# Mutating a nanobody against a bacterial DUF559 domain-containing protein

Target, a bacterial DUF559 domain-containing protein: MKQIFNKTEYKTRRQTLRNNMTEPEKKLWQILRGKQMGVKFRRQHGIGHYIADFYCPELKIVIEVDGDSHKSAEAQTYDAIRTDFMASLGITTLRFTNDEVIHNIEGVHQQLTQYLPPLAPP

Starting nanobody, numbered sequentially along its chain: QVQLQESGGGLVQAGGSLRLSCAASGSISSNYVMGWYRQAPGKEREFVAAIISSGFTKYADSVKGRFTISRDNAKNTVYLQMNSLKPEDTAVYYCAVGDLSRRDWGYWGQGTQVTVSS

Co-folded model of the target and the binder:
Amino acid sequence: MKQIFNKTEYKTRRQTLRNNMTEPEKKLWQILRGKQMGVKFRRQHGIGHYIADFYCPELKIVIEVDGDSHKSAEAQTYDAIRTDFMASLGITTLRFTNDEVIHNIEGVHQQLTQYLPPLAPP
Amino acid sequence: QVQLQESGGGLVQAGGSLRLSCAASGSISSNYVMGWYRQAPGKEREFVAAIISSGFTKYADSVKGRFTISRDNAKNTVYLQMNSLKPEDTAVYYCAVGDLSRRDWGYWGQGTQVTVSS
């Protein structure tokens, strides 16, 4: 009922965002894609009206990669509003900096592993 | 393009109440987030409250229980009911609007002065 875009415009916006990933987002996607961590992640996924950098529906986990630029206090509070909204839907938000993804992808992987199911596939 | 107009500011004695309004004109997203910030002289602008199109709200700790944010979607207007006002609430109050699909506020109002005297 209350949509910011018609159905076509919303689909197009998601596709544009997917096609314009930053270099850190591309690097993170390389370890997430294809169920490499045992669960499916989706890129630039809509959760209602919210578009997440990466989302795992099974675990209800959003991953966002923060940009390199210094964020204003207003932008940081804006992100907190988004995070609290996601939390109200039972969705956990994980944030990594561009630097963490580029220079410590192994640490990012280790942190993500803590959220994986305890059972290995057969 | 969106234009925001705040109103309802003024002078009030401590313990009193004011109701601020922020009317949005132009093309406002149905996936909006609208909020209030305030800035006292010599201080940085600080978050007060926000409401999103779904009805979800968030408040700064300093105003919880005293301030209530609400909306009238038919009028594209957001309200801030401020009760039990304190001199520390004295500031210029700014309305802001953004789109949940974006990572920052898109538009800001010009501000309305609230002065709480002891």
């Amino acid at each position: 009922m209350k949509q910011i875009f018609n159905k076509t415009e919303y689909k197009t916006r998601r596709q544009t965002l997917r096609n314009n990933m930053t270099e850190p987002e591309k690097k993170l996607w390389q370890i997430l894609r294809g169920k490499q961590m045992g669960v499916k992640f989706r890129r630039q996924h809509g959760i209602g009206h919210y578009i997440a950098d990466f989302y795992c529906p099974e675990l209800k986990i959003v991953i966002e990669v923060d940009g390199d630029s210094h964020k204003s206090a207003e932008a940081q509070t804006y992100d907190a509003i988004r995070t609290d909204f996601m939390a109200s839907l039972g969705i956990t938000t994980l944030r990594f900096t561009n630097d963490e993804v580029i220079h410590n992808i192994e640490g990012v992987h280790q942190q993500l592993t803590q959220y994986l199911p305890p059972l290995a596939p057969p | 393009q969106v234009q925001l107009q705040e109103s309802g500011g003024g002078l009030v004695q401590a313990g009193g109440s004011l109701r601020l309004s922020c009317a949005a004109s132009g093309s406002i997203s149905s996936n909006y987030v609208m909020g209030w910030y305030r800035q006292a002289p010599g201080k940085e602008r600080e978050f007060v409250a926000a409401i999103i199109s779904s009805g979800f709200t968030k408040y700064a700790d300093s105003v919880k229980g005293r301030f209530t944010i609400s909306r009238d979607n038919a009028k594209n207007t957001v309200y801030l009911q401020m009760n039990s006002l304190k001199p520390e609430d004295t500031a210029v109050y700014y309305c802001a609007v953004g789109d949940l699909s974006r990572r920052d506020w898109g538009y800001w109002g010009q501000g309305t002065q609230v002065t709480v005297s002891s």

Every structure and binding effect described here was predicted by computation, not measured.

## Design 1: D99E + S101N

In the nanobody's CDR3, D99 made a backbone hydrogen bond to target Y78, and S101 only grazed target H49. The double mutant was a better predicted binder than the start and became the reference. E99 kept the backbone bond, while N101 hydrogen-bonded to the backbone of target H49 and I51 and rested against Y50 and I51. Asparagine's longer reach probably suited this strand, though the mutations were not tested separately.

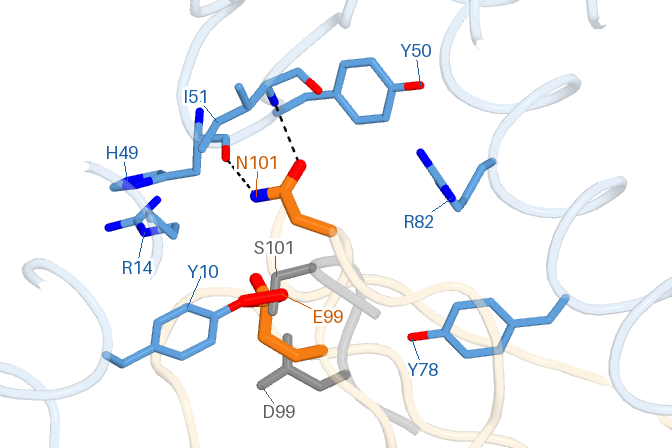
D99E and S101N near target H49, Y50, I51 and Y78, with old side chains gray, new ones orange and target residues blue. Dashes in these pictures mark polar contacts in a single prediction; a bond that most other predictions lack is treated as absent in the text.

## Design 2: S29Y + R102D

S29 in CDR1 brushed target Y10, and R102 in CDR3 made a backbone hydrogen bond to target R82. Changing both gave a better predicted binder, the new reference. Y29 remained peripheral. D102 kept the backbone bond and formed a salt bridge with target R13, as did the nanobody's E99. Replacing a positive charge with a negative one beside that arginine plausibly helped.

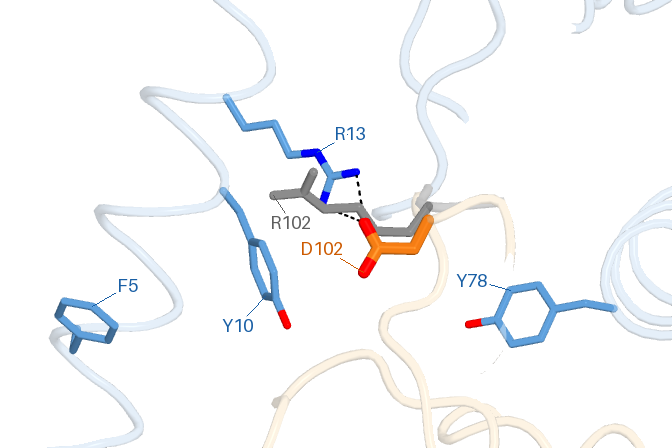
R102D with target Y10, R13 and Y78.

## Design 3: I28W + G98T

I28 in CDR1 lightly touched target N6, as G98 in CDR3 did target Y78. This was a poorer predicted binder, so the reference stood. W28 found no lasting partner, and T98 pressed against Y78. The nanobody shifted, and its D102 traded the backbone bond to target R82 for one to Y78. Adding a side chain at 98 may have displaced the loop.

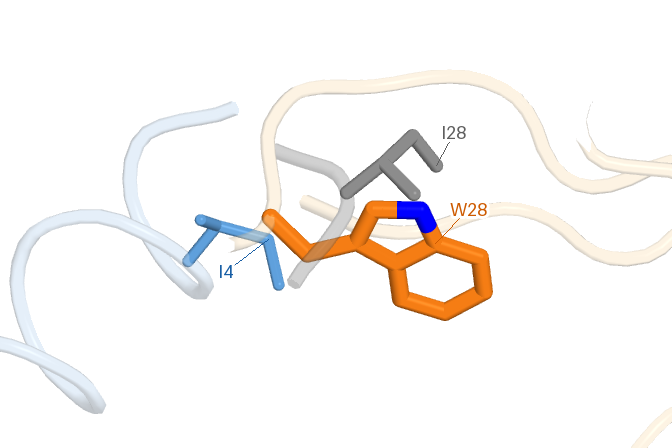
I28W with target I4, the old binder laid onto the new pose.

## Design 4: S30Y + F56L

S30 in CDR1 skimmed target N6 and Y10, while F56 in CDR2 covered D84, F85 and S88 on a target helix. The result, a much poorer predicted binder, was discarded. Y30 gained a hydrogen bond to target H49, but L56 held only D84, and the nanobody's F47 and I52 lost target I81. Leucine probably could not replace the ring's broad surface.

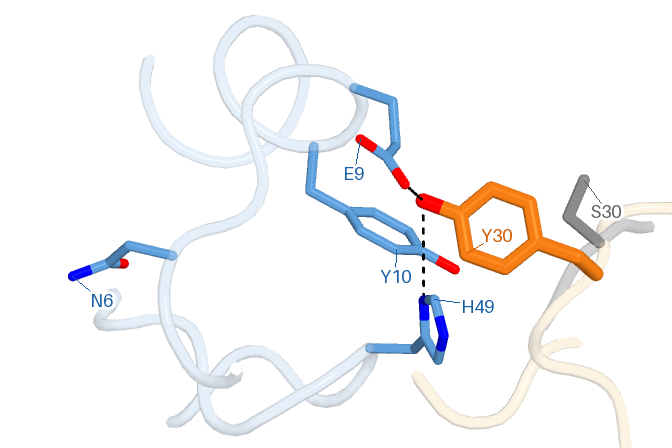
S30Y with target N6, Y10 and H49.

## Design 5: D102R + W105S

In CDR3, D102 paired with target R13 and bonded to R82 through the backbone. W105 lay against target E74, Y78 and I81 and hydrogen-bonded to the E74 backbone. Their replacement produced a far poorer predicted binder, which was dropped. No reliable binding arrangement emerged. Arginine had been tolerated at 102 in the start, so losing the large tryptophan is the likelier cause of so severe an effect.

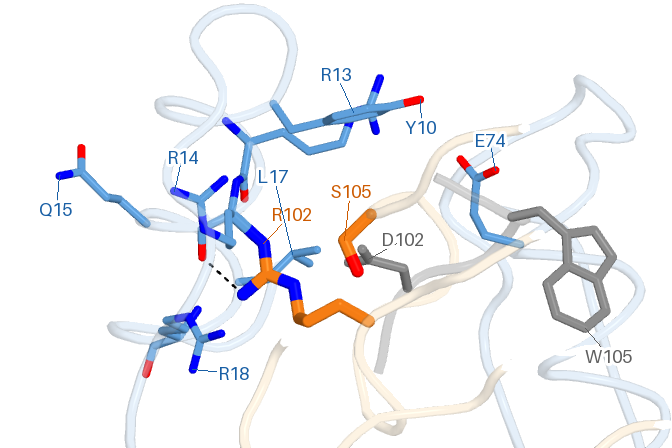
D102R and W105S with target R13, R14 and E74.

## Design 6: V33L + G98L

V33 in CDR1 sat against target Y78 and I81, and G98 in CDR3 just reached Y78. With leucine at both, the nanobody was a much poorer predicted binder and was set aside. It could not be placed on the target with confidence. Two larger side chains may have crowded the space around Y78.

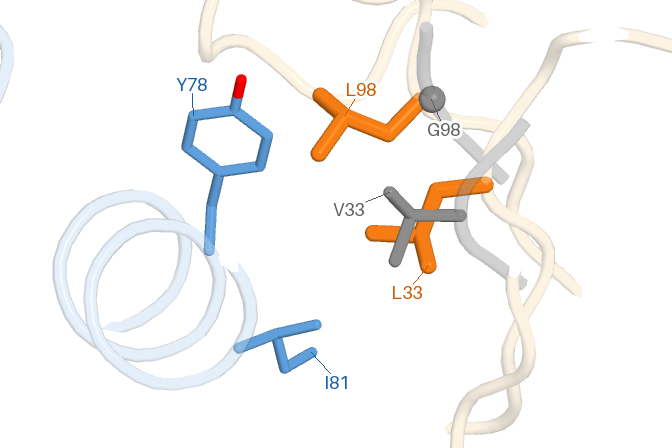
V33L and G98L with target Y78 and I81.

## Design 7: Y29M + I52Y

Y29 in CDR1 made glancing contact with target N6 and Y10, whereas I52 in CDR2 nestled against target I81 and F85. The reference stayed, as this was a far poorer predicted binder. Its position on the target was uncertain. Since residue 29 touched so little, a bulky, hydroxyl-bearing ring on the hydrophobic helix face seems the likelier problem.

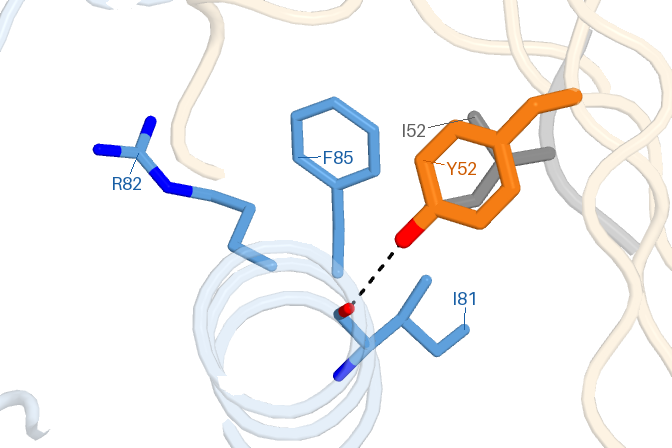
I52Y with target I81, R82 and F85.

## Design 8: Y29W + F56D

Here the peripheral Y29, near target N6 and Y10, changed along with F56, which spanned target D84, F85 and S88. A much poorer predicted binder resulted and was not kept. W29 made no stable contact. D56 touched F85 and hydrogen-bonded to S88, but the nanobody moved and its I52 lost target I81. A small acid probably suited neither hydrophobic F85 nor negative D84.

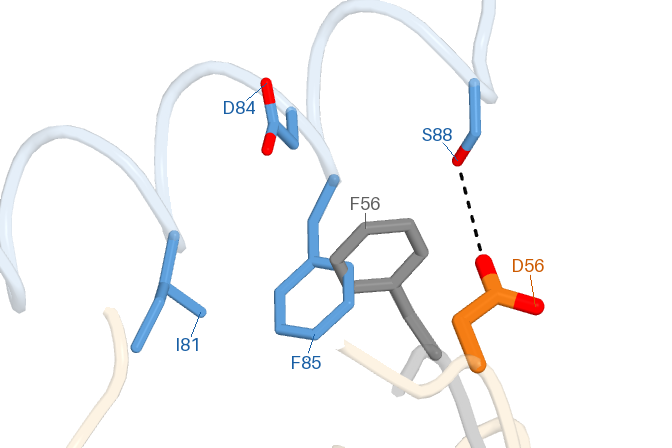
F56D with target I81, D84, F85 and S88.

## Design 9: K58N + G98W

K58 in CDR2 lay along target I81 and D84, forming a salt bridge with the latter, and G98 in CDR3 grazed target Y78. This pair made a far poorer predicted binder and was abandoned. No trustworthy complex was obtained. Asparagine lacks lysine's charge and reach, and tryptophan may not fit where glycine sat; either could explain the loss.

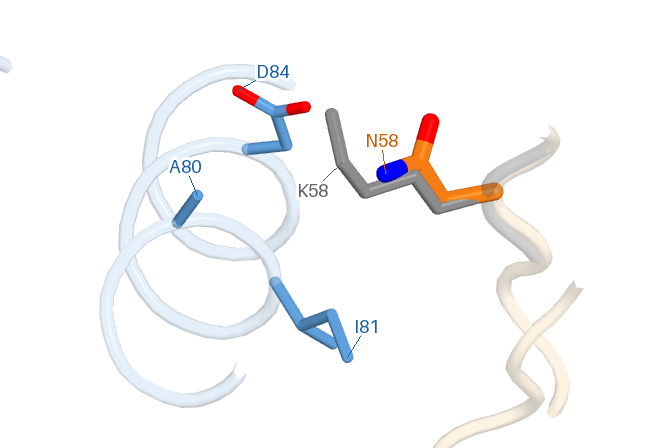
K58N with target A80, I81 and D84, the variant laid onto the earlier design's pose.

## Design 10: K58Y + E99D

Both original residues made salt bridges, K58 in CDR2 with target D84 and E99 in CDR3 with target R13. The variant was a poorer predicted binder, leaving the reference unchanged. Y58 still touched target I81 and D84 and hydrogen-bonded to D84, while D99 retained only the backbone bond to target Y78. The nanobody shifted, and its A50 and I52 came off I81. Losing the charge pairs probably contributed.

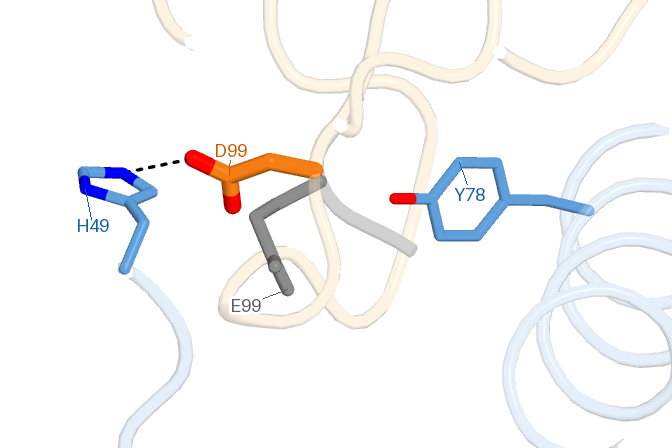
E99D with target H49 and Y78, the old binder laid onto the new pose.

## Design 11: F56T + N101P

F56 in CDR2 covered target D84, F85 and S88, and N101 in CDR3 hydrogen-bonded to the backbone of target H49 and I51. Mutating them yielded a much poorer predicted binder, which went no further. T56 had no steady partner, and P101 touched target Y10 instead of the strand. Threonine was probably too short, and proline has no hydrogen-bond donor to offer.

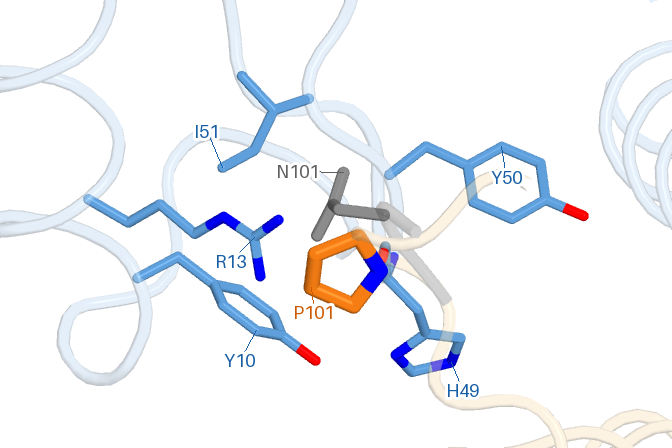
N101P with target Y10, H49, Y50 and I51.

## Design 12: I52Y + F56V

These CDR2 residues shared target F85, with I52 also touching target I81 and F56 reaching D84 and S88. The design was a far poorer predicted binder and was rejected. As with the earlier I52Y combination, no dependable placement was found. Enlarging one side chain while shrinking the other presumably spoiled the fit around F85.

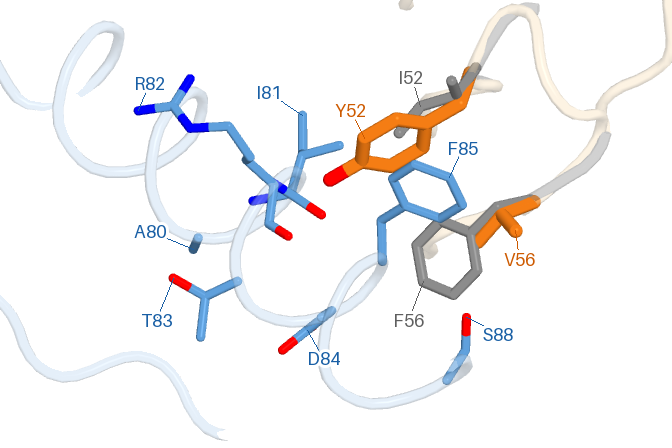
I52Y and F56V with target I81, D84, F85 and S88, the variant laid onto the earlier design's pose.

## Design 13: G98M + D102Y

Within CDR3, G98 brushed target Y78, and D102 engaged target R13 and R82. Compared with the reference, which was retained, this was a much poorer predicted binder. The modelled complex was unreliable. Tyrosine removed the charge facing R13, while methionine, like leucine and tryptophan before it, may have been too large for position 98.

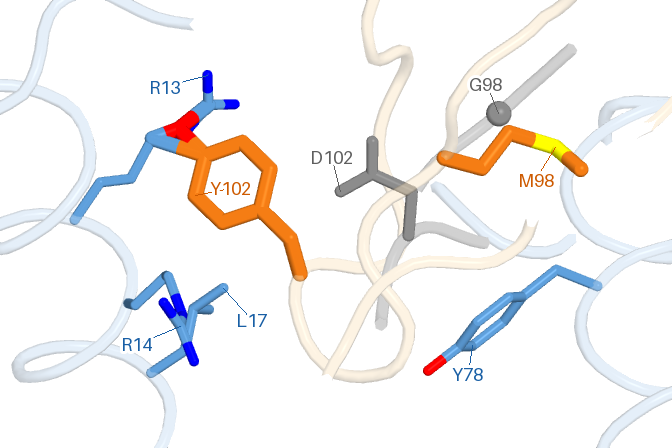
G98M and D102Y with target R13, R14 and Y78.

## Design 14: F56L + K58E

F56 and K58 in CDR2 both contacted target D84, the lysine through a salt bridge. The mutant proved a far poorer predicted binder and was discarded. L56 only skimmed target D84, F85 and S88. E58 still touched target I81 but put a negative charge next to D84. Repulsion probably compounded the loss of aromatic packing.

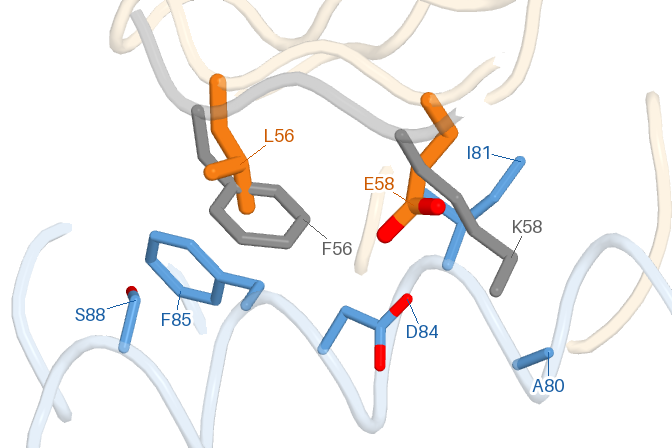
F56L and K58E with target I81, D84, F85 and S88.

## Design 15: N31D + V33D

In CDR1, N31 touched target Y10 and hydrogen-bonded to H49, while V33 contacted target Y78 and I81. The double aspartate was a predicted binder about equal to the reference and did not replace it. D31 touched target F5 and made a backbone bond with H49, and D33 hydrogen-bonded to target H49, Y50 and Y78. These gains were perhaps offset as the nanobody's I52 lost target I81 and its E99 lost target R13.

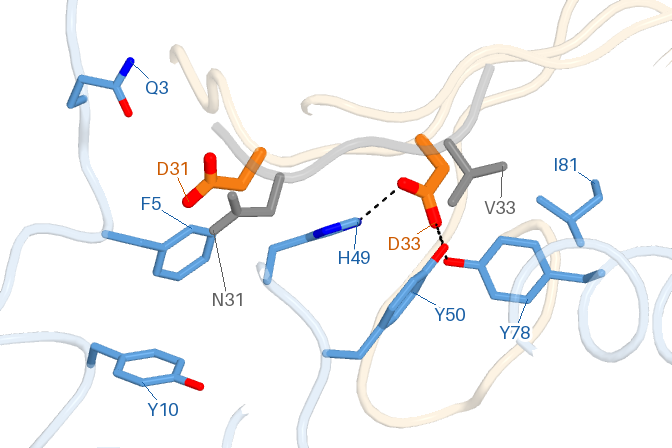
N31D and V33D with target F5, H49, Y50 and Y78.

## Design 16: A50G + I52F

A50 and I52 in CDR2 both met target I81, and I52 also met F85. Together the mutations gave a much poorer predicted binder that was not carried forward. G50 lost its contact. F52 still reached I81 and F85, but the nanobody's V33 came away from target Y78 and I81. The ring may have propped the surfaces apart while glycine left a gap.

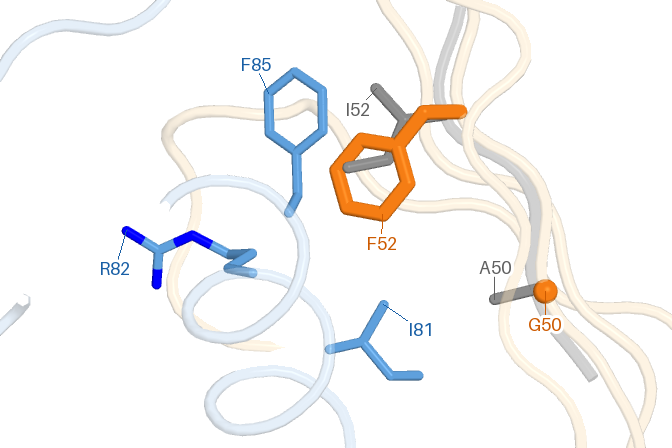
A50G and I52F with target I81, R82 and F85.

## Design 17: F56I + N101T

F56 in CDR2 lay across the target helix at D84, F85 and S88, and N101 in CDR3 bonded to the target backbone at H49 and I51. This combination was a far poorer predicted binder, so the reference held. The nanobody shifted, with I56 merely grazing S88 and T101 touching H49 without the hydrogen bonds. Both branched replacements probably lacked the necessary reach.

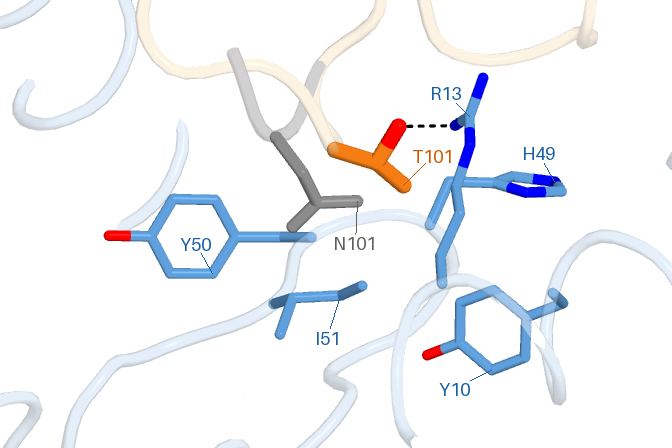
N101T with target H49, Y50 and I51.

## Design 18: Y29H + Y32E

In CDR1, Y29 lightly touched target N6 and Y10, and Y32 had no consistent partner. The variant was a better predicted binder and took over as the reference. H29 made no lasting contact, but E32 leaned on target H49 and hydrogen-bonded to it. The nanobody's N31 and N101 gave up some contact with H49, and its D102 gained packing on target Y78. Pairing a carboxylate with the histidine is a plausible, though not isolated, source of the gain.

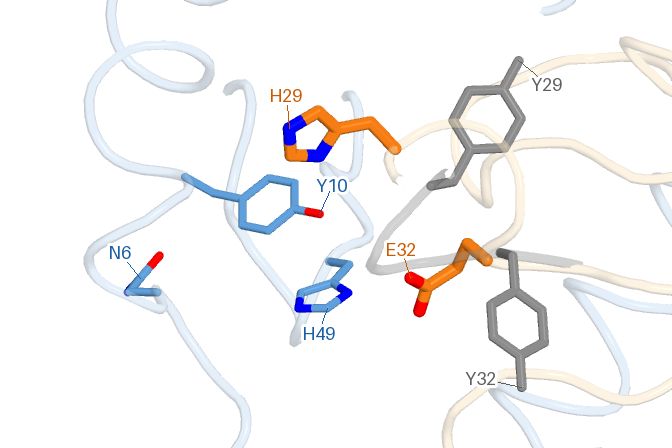
Y29H and Y32E with target N6, Y10 and H49.

## Design 19: E32H + V33D

E32 hydrogen-bonded to target H49, and its CDR1 neighbor V33 rested on target Y78. Replacing both made a poorer predicted binder, and the reference remained. H32 had no stable contact. D33 again hydrogen-bonded to target H49, Y50 and Y78, and the nanobody's I52 again lost target I81. Since V33D had been part of a neutral change earlier, removing E32 is the likelier cause.

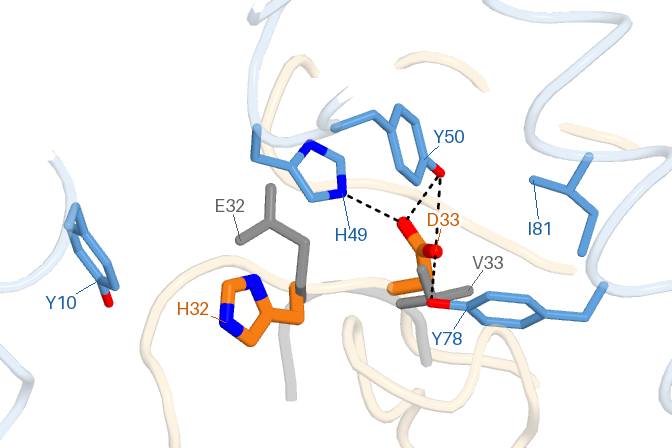
E32H and V33D with target H49, Y50, Y78 and I81.

## The final design

Design 18 was the best overall, differing from the start by S29H + Y32E + D99E + S101N + R102D. It was a far better predicted binder than the start, with moderate confidence in its modelled interface.

Final nanobody: QVQLQESGGGLVQAGGSLRLSCAASGSIHSNEVMGWYRQAPGKEREFVAAIISSGFTKYADSVKGRFTISRDNAKNTVYLQMNSLKPEDTAVYYCAVGELNDRDWGYWGQGTQVTVSS

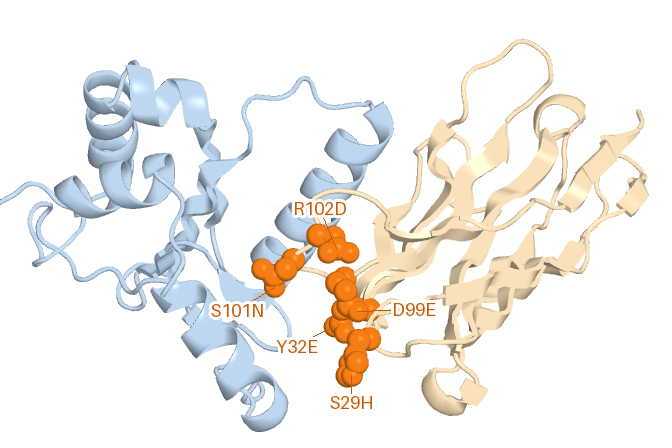
The whole final complex, with the target pale blue, the nanobody pale orange and side chains that differ from the start as orange spheres.

## What this target wants

The predictions favored close hydrophobic coverage of target Y78, I81 and F85, supplied by the nanobody's F47, A50, I52, F56 and W105, with a lysine at 58 facing target D84. Beside that helical surface, they favored polar groups: glutamate at 32 for target H49 and asparagine at 101 for the I51 backbone. Acids at 99 and 102, near target R13, also accompanied gains, although their salt bridges were not evident in the final model.

The predictions disfavored non-aromatic replacements for F56, aromatic rings at 52, side chains added at G98, loss of the positive charge at 58, and shrinking W105. Because mutations always came in pairs, the repeated patterns at 52, 56, 58 and 98 are firmer guides than any single result.